The target was Ner, a DNA-binding protein of the Mu-like prophage FluMu.

Target sequence: MTKQRTAKKTALKDWHRADIKAALEKAGWSLRRLAKHHGYSSPTTLTIPLMRPWPKGERIIASAIGRSPAEIWPSRYIEKYSDPIRIASEKALEQEAVCA

The starting design was an 89-residue helical minibinder: NRREERIFDAILDILDIIEDILDRIDREIRRRGHRGHSRRRRRILRIMIRLLERLLDALDDFDDDDEEAAVLKRFIRDFIREAKYLLRN

The two are predicted to dock like this:
């Protein structure tokens, strides 16, 4: 039980925008090319999630990196009225099931 | 600042809804052609265009040097172009 709380604390650290751009580049993307790939006319559309919460744009960027949006922007995906102990317990159980 | 943040957040919430509706209209056109529910679809598109134009007006008070406002204005204009295209075709 003691190890499950570490993941909860780490989840509150949003990635810096430089790290997001680097991860995209390593995956073979730029924000401009990704926006065009998803049918947006303006090449700057996917800079929006770097500046403020926008769930759809966050999903697009995260998918291109191979991560979930909550891994990149944990502060944006905290349920306001969620029980943190229950959420941490559910994640810990999933982790143990996978490792076992 | 906080007033600016609330305006931008509200605009993005609205644009998410509009994008979902446009995606649904696009899927319906692909599945049924342009003839299915054409009158209702055109009414919805006209309402969307008016709303999008009001969102642009809300951003007009910001300086053109405000980078975030400029990005949002371009994003809104893209939706207006798409909605007008669907309305005419």
């Amino acid at each position: 039980m003691t190890k499950q709380r570490t993941a909860k604390k780490t989840a509150l650290k949003d990635w810096h925008r430089a790290d997001i751009k680097a991860a995209l580049e390593k995956a073979g993307w730029s924000l401009r090319r990704l926006a065009k790939h998803h049918g947006y006319s303006s090449p700057t559309t996917l800079t929006i999630p770097l500046m403020r919460p926008w769930p759809k744009g966050e999903r697009i960027i995260a998918s291109a990196i191979g991560r979930s949006p909550a891994e990149i922007w944990p502060s944006r995906y905290i349920e306001k009225y969620s029980d943190p102990i229950r959420i941490a317990s559910e994640k810990a159980l999933e982790q143990e099931a996978v490792c076992a | 600042n906080r007033r600016e943040e609330r305006i931008f957040d509200a605009i993005l919430d609205i644009l998410d809804i509009i994008e979902d509706i446009l995606d649904r209209i696009d899927r319906e056109i692909r599945r049924r052609g342009h003839r299915g529910h054409s009158r209702r679809r055109r009414r919805i598109l006209r309402i969307m265009i008016r709303l999008l134009e009001r969102l642009l007006d809300a951003l007009d008070d910001f300086d053109d040097d405000d980078e975030e406002a400029a990005v949002l204005k371009r994003f809104i204009r893209d939706f207006i172009r798409e909605a007008k295209y669907l309305l005419r075709n």

The site on the target comprised Ile48, Met51 and Lys56 in helices, and Tyr40, Ser41, Ser42, Thr44, Thr45, Thr47, Arg52, Pro53 and Trp54 in loops. The binder faced it with helices 1 and 3. All structures and binding changes here were computed by a predictive model, and none was measured. Each variant was built on the baseline, the best design up to that point, and compared with it.

## Variant 1: Leu12Asn

Leu12, in binder helix 1, lay against the target's Ile48, Arg52 and Trp54. Swapping it for asparagine gave a predicted loss, and the starting design remained the baseline. The complex could not be placed with confidence. A polar amide probably made a poor substitute for leucine between an aliphatic side chain and an indole ring.

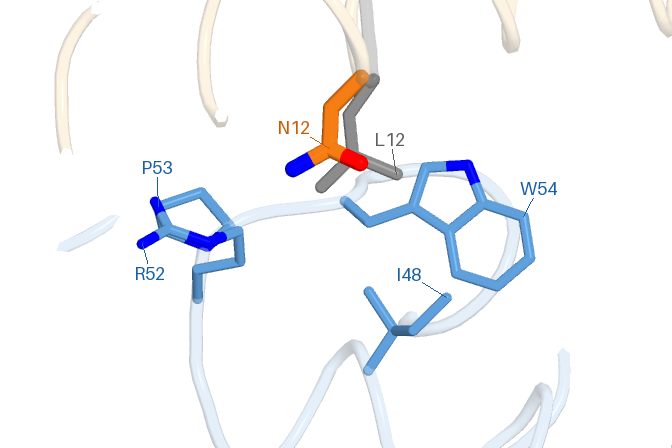
Leu12Asn overlaid on the earlier pose near Ile48, Arg52 and Trp54, with the old side chain gray, the new one orange and target residues blue. Each close-up shows one of several predicted models, with close polar atoms joined by dashes; the description keeps to bonds found in a majority of the models.

## Variant 2: Glu19Trp/Asp78Tyr

Glu19, in helix 1, hydrogen-bonded to the target's Tyr40, formed a salt bridge with Lys56 and rested against both. Asp78, in helix 3, hydrogen-bonded to the backbone of target Ser42. With both made aromatic, the binder was predicted to bind worse, and no reliable arrangement emerged. Lost polar bonds or added bulk could have been responsible, but the effects of the two swaps could not be separated.

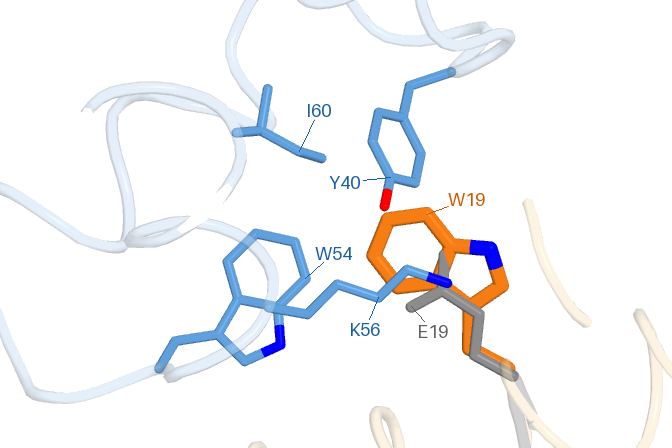
Glu19Trp overlaid on the earlier pose beside target Tyr40, Trp54 and Lys56.

## Variant 3: Glu67Ser

Glu67, in helix 3, had no steady contact with the target. Serine there brought a predicted loss and left the binding mode uncertain. The contacts did not explain this result.

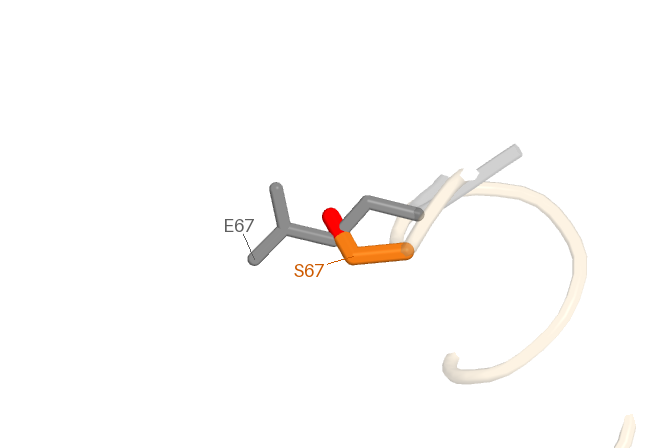
Glu67Ser overlaid on the earlier pose, with no target residue close enough to draw.

## Variant 4: Asp78Leu

This swap changed only Asp78, the binder's hydrogen-bond partner for the Ser42 backbone. The variant was predicted to bind worse. Its position on the target was unresolved, but a wholly nonpolar side chain plausibly suited this serine-rich loop poorly.

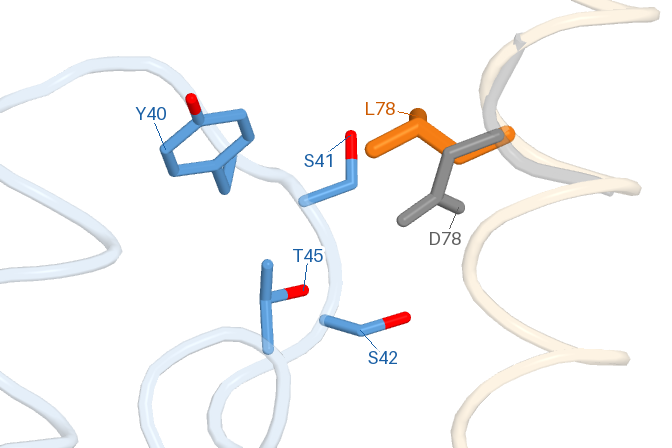
Asp78Leu overlaid on the earlier pose near target Ser41, Ser42 and Thr45.

## Variant 5: Asp78His

Histidine next replaced the same aspartate, putting a polar ring where a carboxylate had met the target's Ser42 backbone. A predicted loss followed, with no dependable model of the complex. Polarity alone seemed insufficient, and the ring may have been too large for the space.

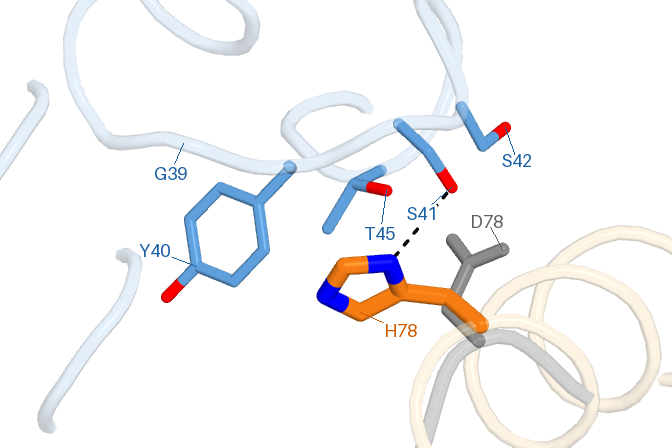
Asp78His with target Tyr40, Ser41, Ser42 and Thr45.

## Variant 6: Asp9Ser

Asp9, in helix 1, formed a salt bridge with the target's Arg52. The serine variant was predicted to bind better and became the baseline. Ser9 made no lasting contact with the target, so no new bond accounted for the gain. The bridge was evidently dispensable, perhaps because other acidic binder residues lay near Arg52, and because exposed salt bridges compete with water.

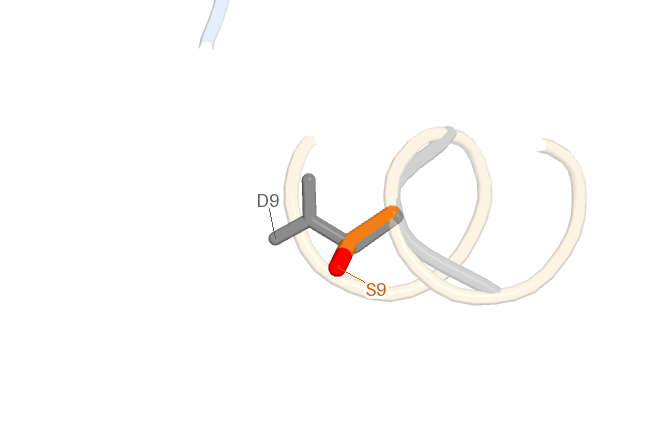
Asp9Ser, with the old binder overlaid on the new pose and no target residue close enough to draw.

## Variant 7: Arg41Lys/Ile47Ala

The binder's Arg41 and Ile47 sat in helix 2, and neither touched the target consistently. Together the swaps produced a predicted gain, and both were carried forward. Lys41 and Ala47 also lacked steady target contacts. An indirect effect through the binder's fold was possible, since alanine favors helices, but neither swap was tested alone.

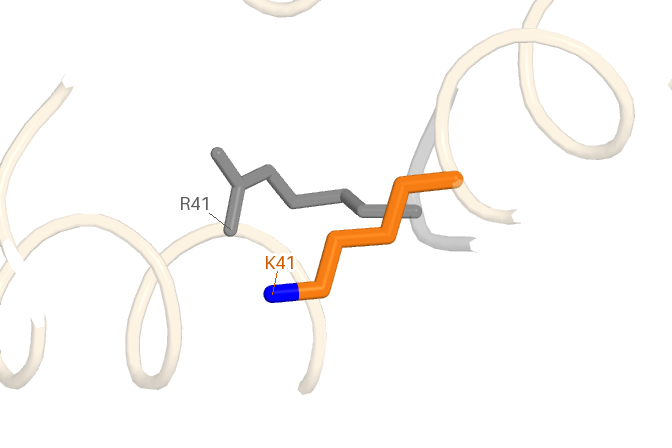
Arg41Lys, with no target residue close enough to draw.

## Variant 8: Phe75Ile/Asp78Asn

Phe75, in helix 3, nestled among the target's Tyr40, Thr45, Ile48 and Trp54. In this baseline Asp78 leaned on Ser41 and Ser42 while keeping its bond to the Ser42 backbone. The double swap caused a large predicted loss, and the model found no convincing placement. Isoleucine may have filled the aromatic pocket poorly, though the change at position 78 could equally have been the cause.

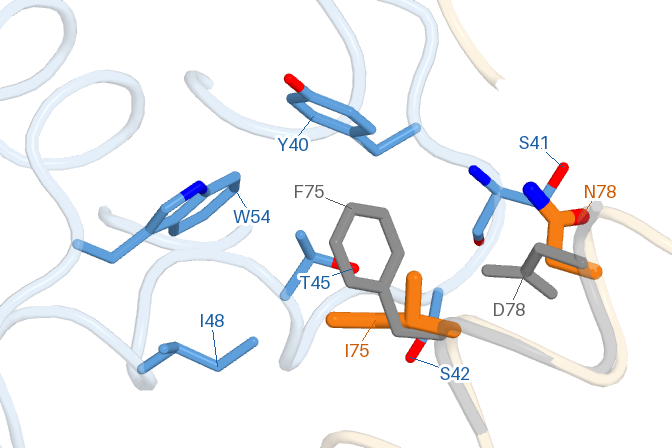
Phe75Ile/Asp78Asn overlaid on the earlier pose among target Tyr40, Ser42, Thr45, Ile48 and Trp54.

## Variant 9: Asp78Asn

Here the amide alone replaced the carboxylate that lay against target Ser41 and Ser42 and bonded to the latter's backbone. The variant was predicted to bind far worse, again without a trustworthy pose. This swap was thus damaging on its own, which left the effect of Phe75Ile unknown. Asparagine is nearly the size of aspartate, so bulk could not explain every loss at this position.

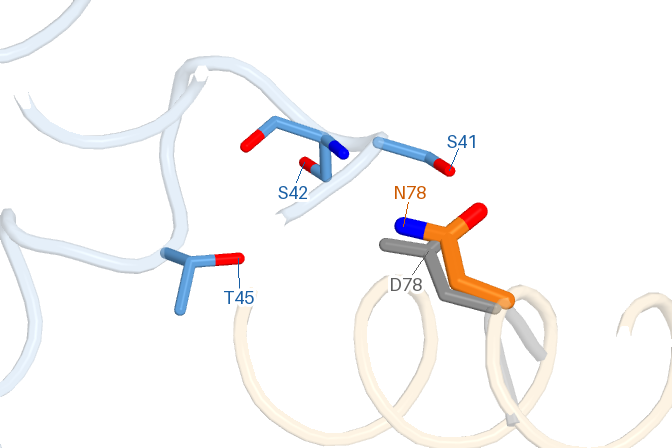
Asp78Asn overlaid on the earlier pose beside target Ser41, Ser42 and Thr45.

## Variant 10: Phe75Trp

Tryptophan enlarged the binder's ring at position 75, where phenylalanine contacted the target's Tyr40, Thr45, Ile48 and Trp54. The predicted loss was large. No firm new contacts could be assigned, but the pocket probably had too little room for an indole, even though the side chain stayed aromatic.

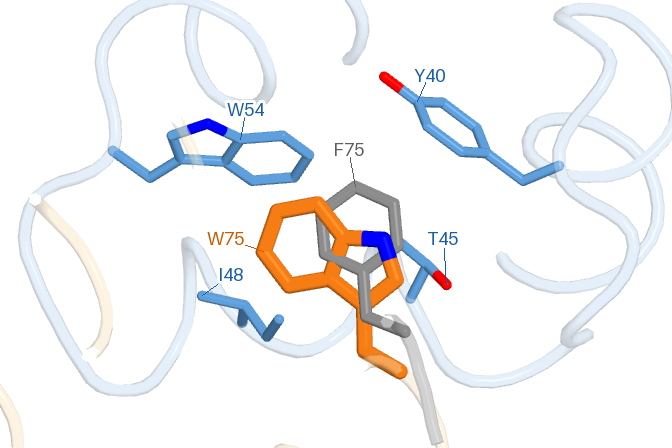
Phe75Trp among target Tyr40, Thr45, Ile48 and Trp54.

## Variant 11: Glu67Ala

In the current baseline, the binder's Glu67 rested against target Met51. Shortening it to alanine was predicted to make binding far worse, and the docking became uncertain. Glutamate's methylene groups may have helped cover the methionine. However, serine had also given a predicted loss when that contact was not steady, so length or charge may have mattered in some less direct way.

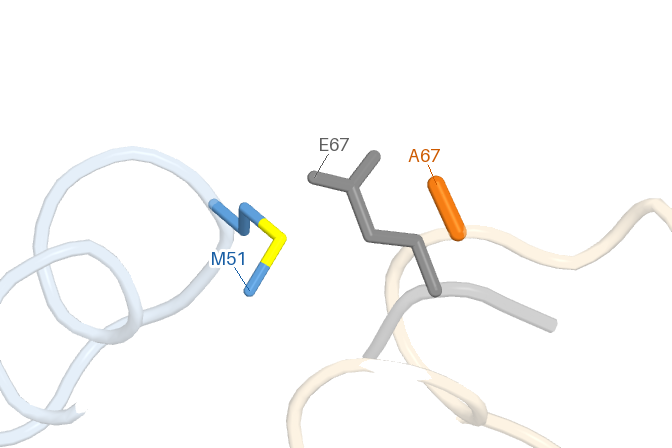
Glu67Ala next to target Met51.

## Variant 12: Val71His

Val71, in helix 3, fitted against the target's Thr44, Ile48 and Met51. Histidine led to a large predicted loss, with no well-defined complex. A bigger, more polar ring likely disrupted a close, mostly hydrophobic fit that the compact valine allowed.

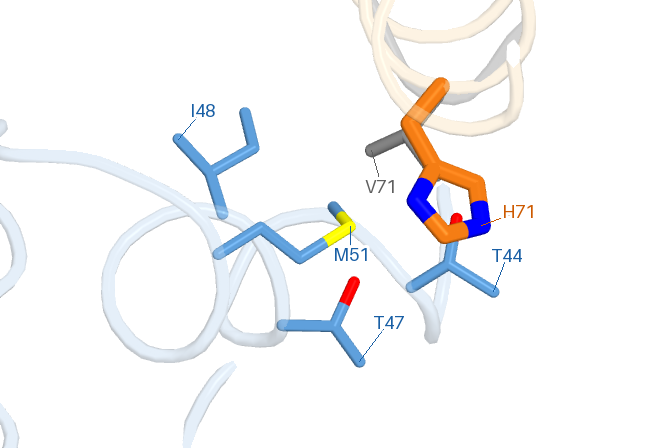
Val71His overlaid on the earlier pose near target Thr44, Thr47, Ile48 and Met51.

## Variant 13: Leu12Met

The binder's Leu12, which now touched target Ile48 and Trp54, was swapped for another hydrophobic residue. The methionine variant was predicted to bind worse. Met12 reached Ile48, Arg52 and Trp54, and the binder shifted. Binder Glu5 and Asp23 gained salt bridges with Arg52 and Lys56 respectively, and Asp78 gained a hydrogen bond to Ser41. Meanwhile Asp16 lost its packing against Lys56, and Glu19 its packing against Tyr40. Leucine's branched shape seemed to seat the helix better, and the added polar bonds did not compensate.

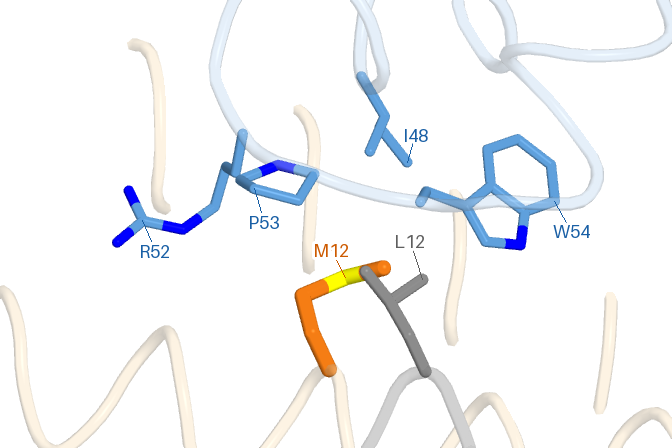
Leu12Met with target Ile48, Arg52, Pro53 and Trp54.

## Variant 14: Asp78Thr

Threonine took the place of Asp78, which lay against the target's Ser41 and Ser42 and hydrogen-bonded to the Ser42 backbone. The result was a predicted gain, and the swap joined the baseline. Thr78 simply rested on Ser42, so neither the hydrogen bond nor the negative charge was required. Its short, branched shape may have suited the loop better than leucine, histidine or asparagine, although the contacts did not explain why aspartate had been tolerated and asparagine had not.

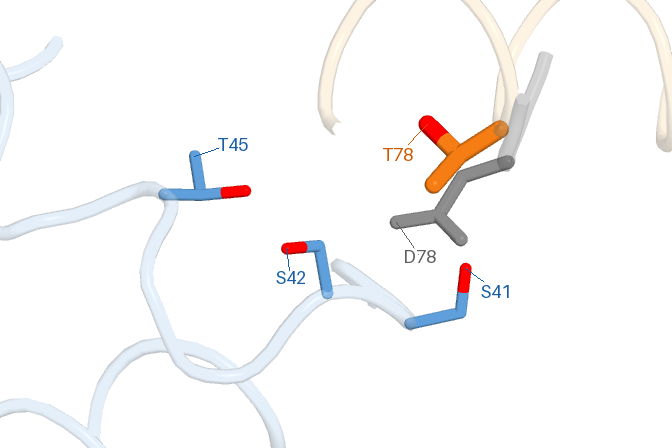
Asp78Thr beside target Ser41, Ser42 and Thr45.

## Variant 15: Glu19Met

Binder Glu19 packed against and hydrogen-bonded to target Tyr40, and paired with the charge of Lys56. With methionine, of similar length but uncharged, the design was predicted to bind far worse and could not be positioned reliably. The carboxylate probably mattered more than the reach of the side chain, consistent with the earlier loss in the variant carrying Glu19Trp.

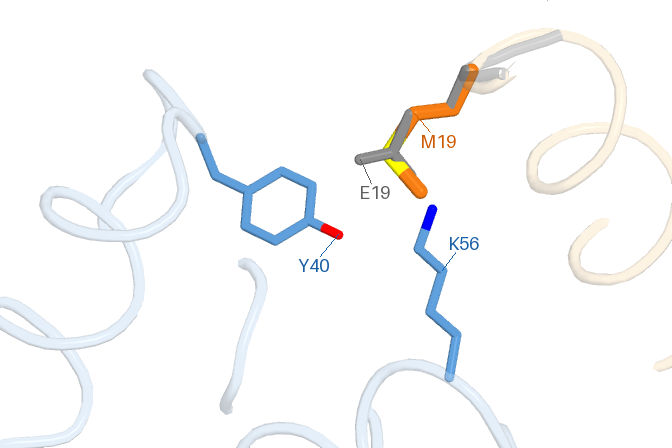
Glu19Met overlaid on the earlier pose near target Tyr40 and Lys56.

## Variant 16: Glu4Gln

Glu4, near the start of helix 1, formed a salt bridge with the target's Arg52 in this baseline. Neutralizing it gave a predicted gain, and the variant became the new baseline. Gln4 had no persistent target contact, while binder Glu67 regained its contact with Met51. As with Asp9Ser, removing an acidic partner of Arg52 was favorable, possibly because it let the binder settle better elsewhere.

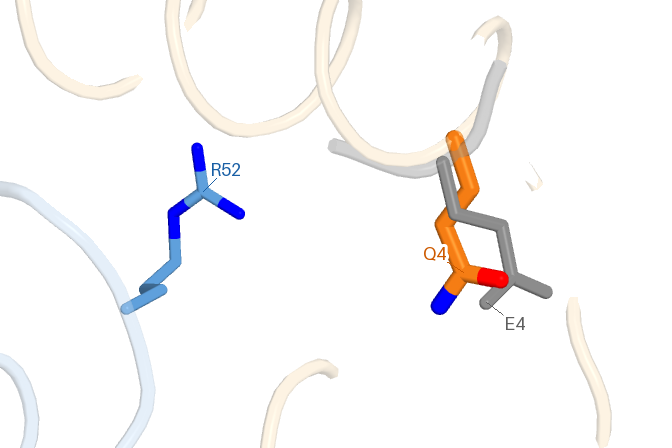
Glu4Gln near target Arg52.

## Variant 17: Leu12Asn

The first swap was repeated on the updated baseline, where Leu12 contacted the target's Ile48, Arg52 and Trp54. This time the predicted loss was large, and the binding mode was again unresolved. The intervening changes had apparently not relieved the need for a nonpolar residue here.

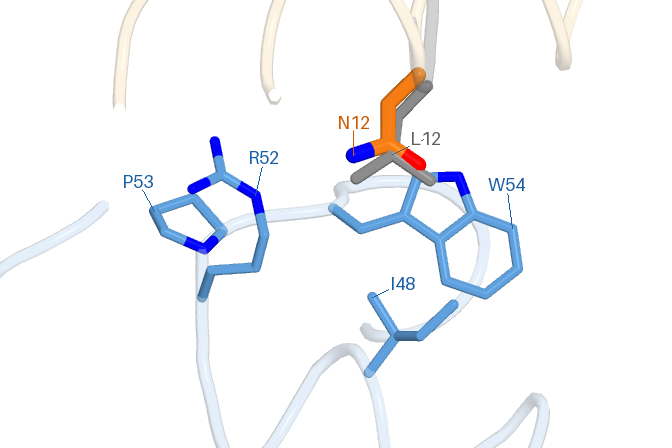
Leu12Asn overlaid on the earlier pose among target Ile48, Arg52, Pro53 and Trp54.

## Variant 18: Leu72Tyr

Leu72, in helix 3, only grazed the target's Ile48. The tyrosine variant was predicted to bind far worse. Tyr72 hydrogen-bonded to target Thr44 and Thr45, including the Thr45 backbone, and packed against Thr45 and Ile48, but the binder adopted a different pose. The larger ring probably won its own contacts at the expense of the overall fit.

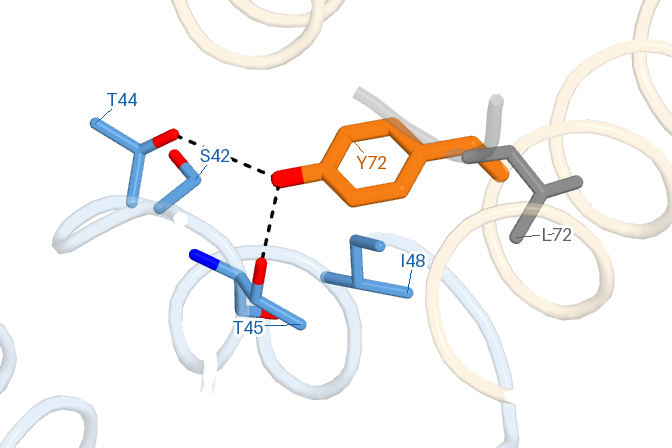
Leu72Tyr with target Ser42, Thr44, Thr45 and Ile48.

## Variant 19: Leu12Trp

Tryptophan replaced the binder leucine that lay against the target's Ile48, Arg52 and Trp54. A large predicted loss resulted, with no credible placement of the binder. The indole was likely too bulky. Taken with asparagine and methionine, this suggested that position 12 depended on leucine's size and shape as well as its hydrophobicity.

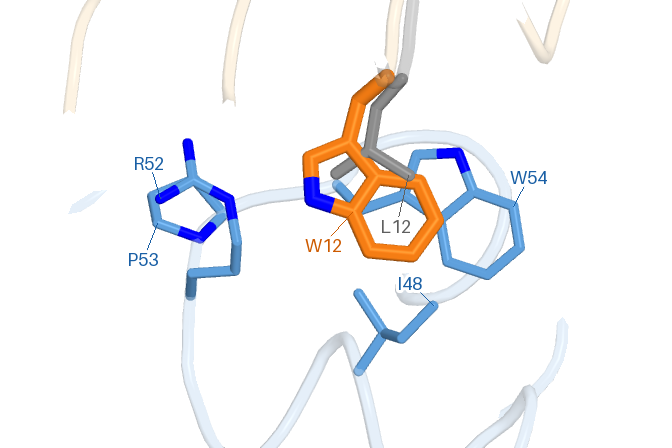
Leu12Trp overlaid on the earlier pose near target Ile48, Arg52, Pro53 and Trp54.

## The final design

The best design was variant 16, which carried Glu4Gln/Asp9Ser/Arg41Lys/Ile47Ala/Asp78Thr. It was predicted to bind far better than the start, and its interface was modelled with confidence.

Final sequence: NRRQERIFSAILDILDIIEDILDRIDREIRRRGHRGHSRRKRRILRAMIRLLERLLDALDDFDDDDEEAAVLKRFIRTFIREAKYLLRN

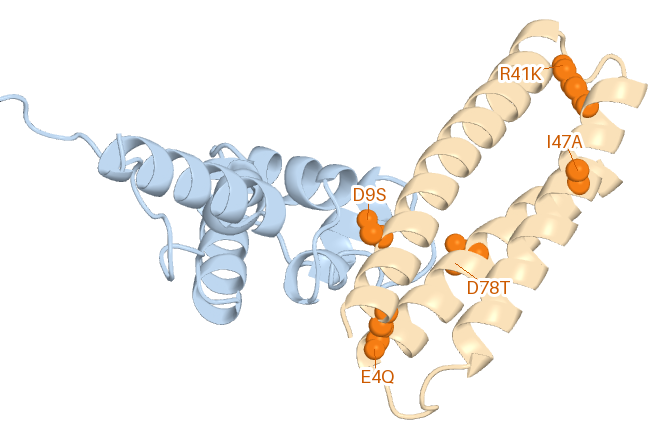
The whole final complex, with the target pale blue, the binder pale orange and side chains that differ from the start as orange spheres.

## What the target wants

The predictions favored a closely fitted hydrophobic center around the target's Ile48 and Trp54. On the binder, this meant leucine at position 12, a compact nonpolar valine at 71 reaching toward Thr44 and Met51, and phenylalanine at 75 beside Tyr40 and Thr45. Every variant that altered these residues brought a predicted loss.

Around that center, the predictions favored a carboxylate at binder position 19 for target Tyr40 and Lys56, glutamate over shorter residues at 67 near Met51, and a small threonine at 78 against Ser42. Other binder contacts in the final model were never tested by a swap. Asp16 hydrogen-bonded to Trp54 and lay against Lys56, Asp20 paired with Lys56, Glu68 touched Met51, and Arg74 hydrogen-bonded to Thr44. Target Arg52 met Phe8, Leu12 and the backbone of Glu5, and the predictions preferred neutral residues at binder positions 4 and 9 to salt bridges with it.

The changes to avoid, by these predictions, were larger rings at binder positions 12, 71, 72 and 75, polar groups in the hydrophobic center, loss of the acid at 19, and leucine, histidine or asparagine at 78. New hydrogen bonds and salt bridges did not yield a predicted gain when the binder moved to make them.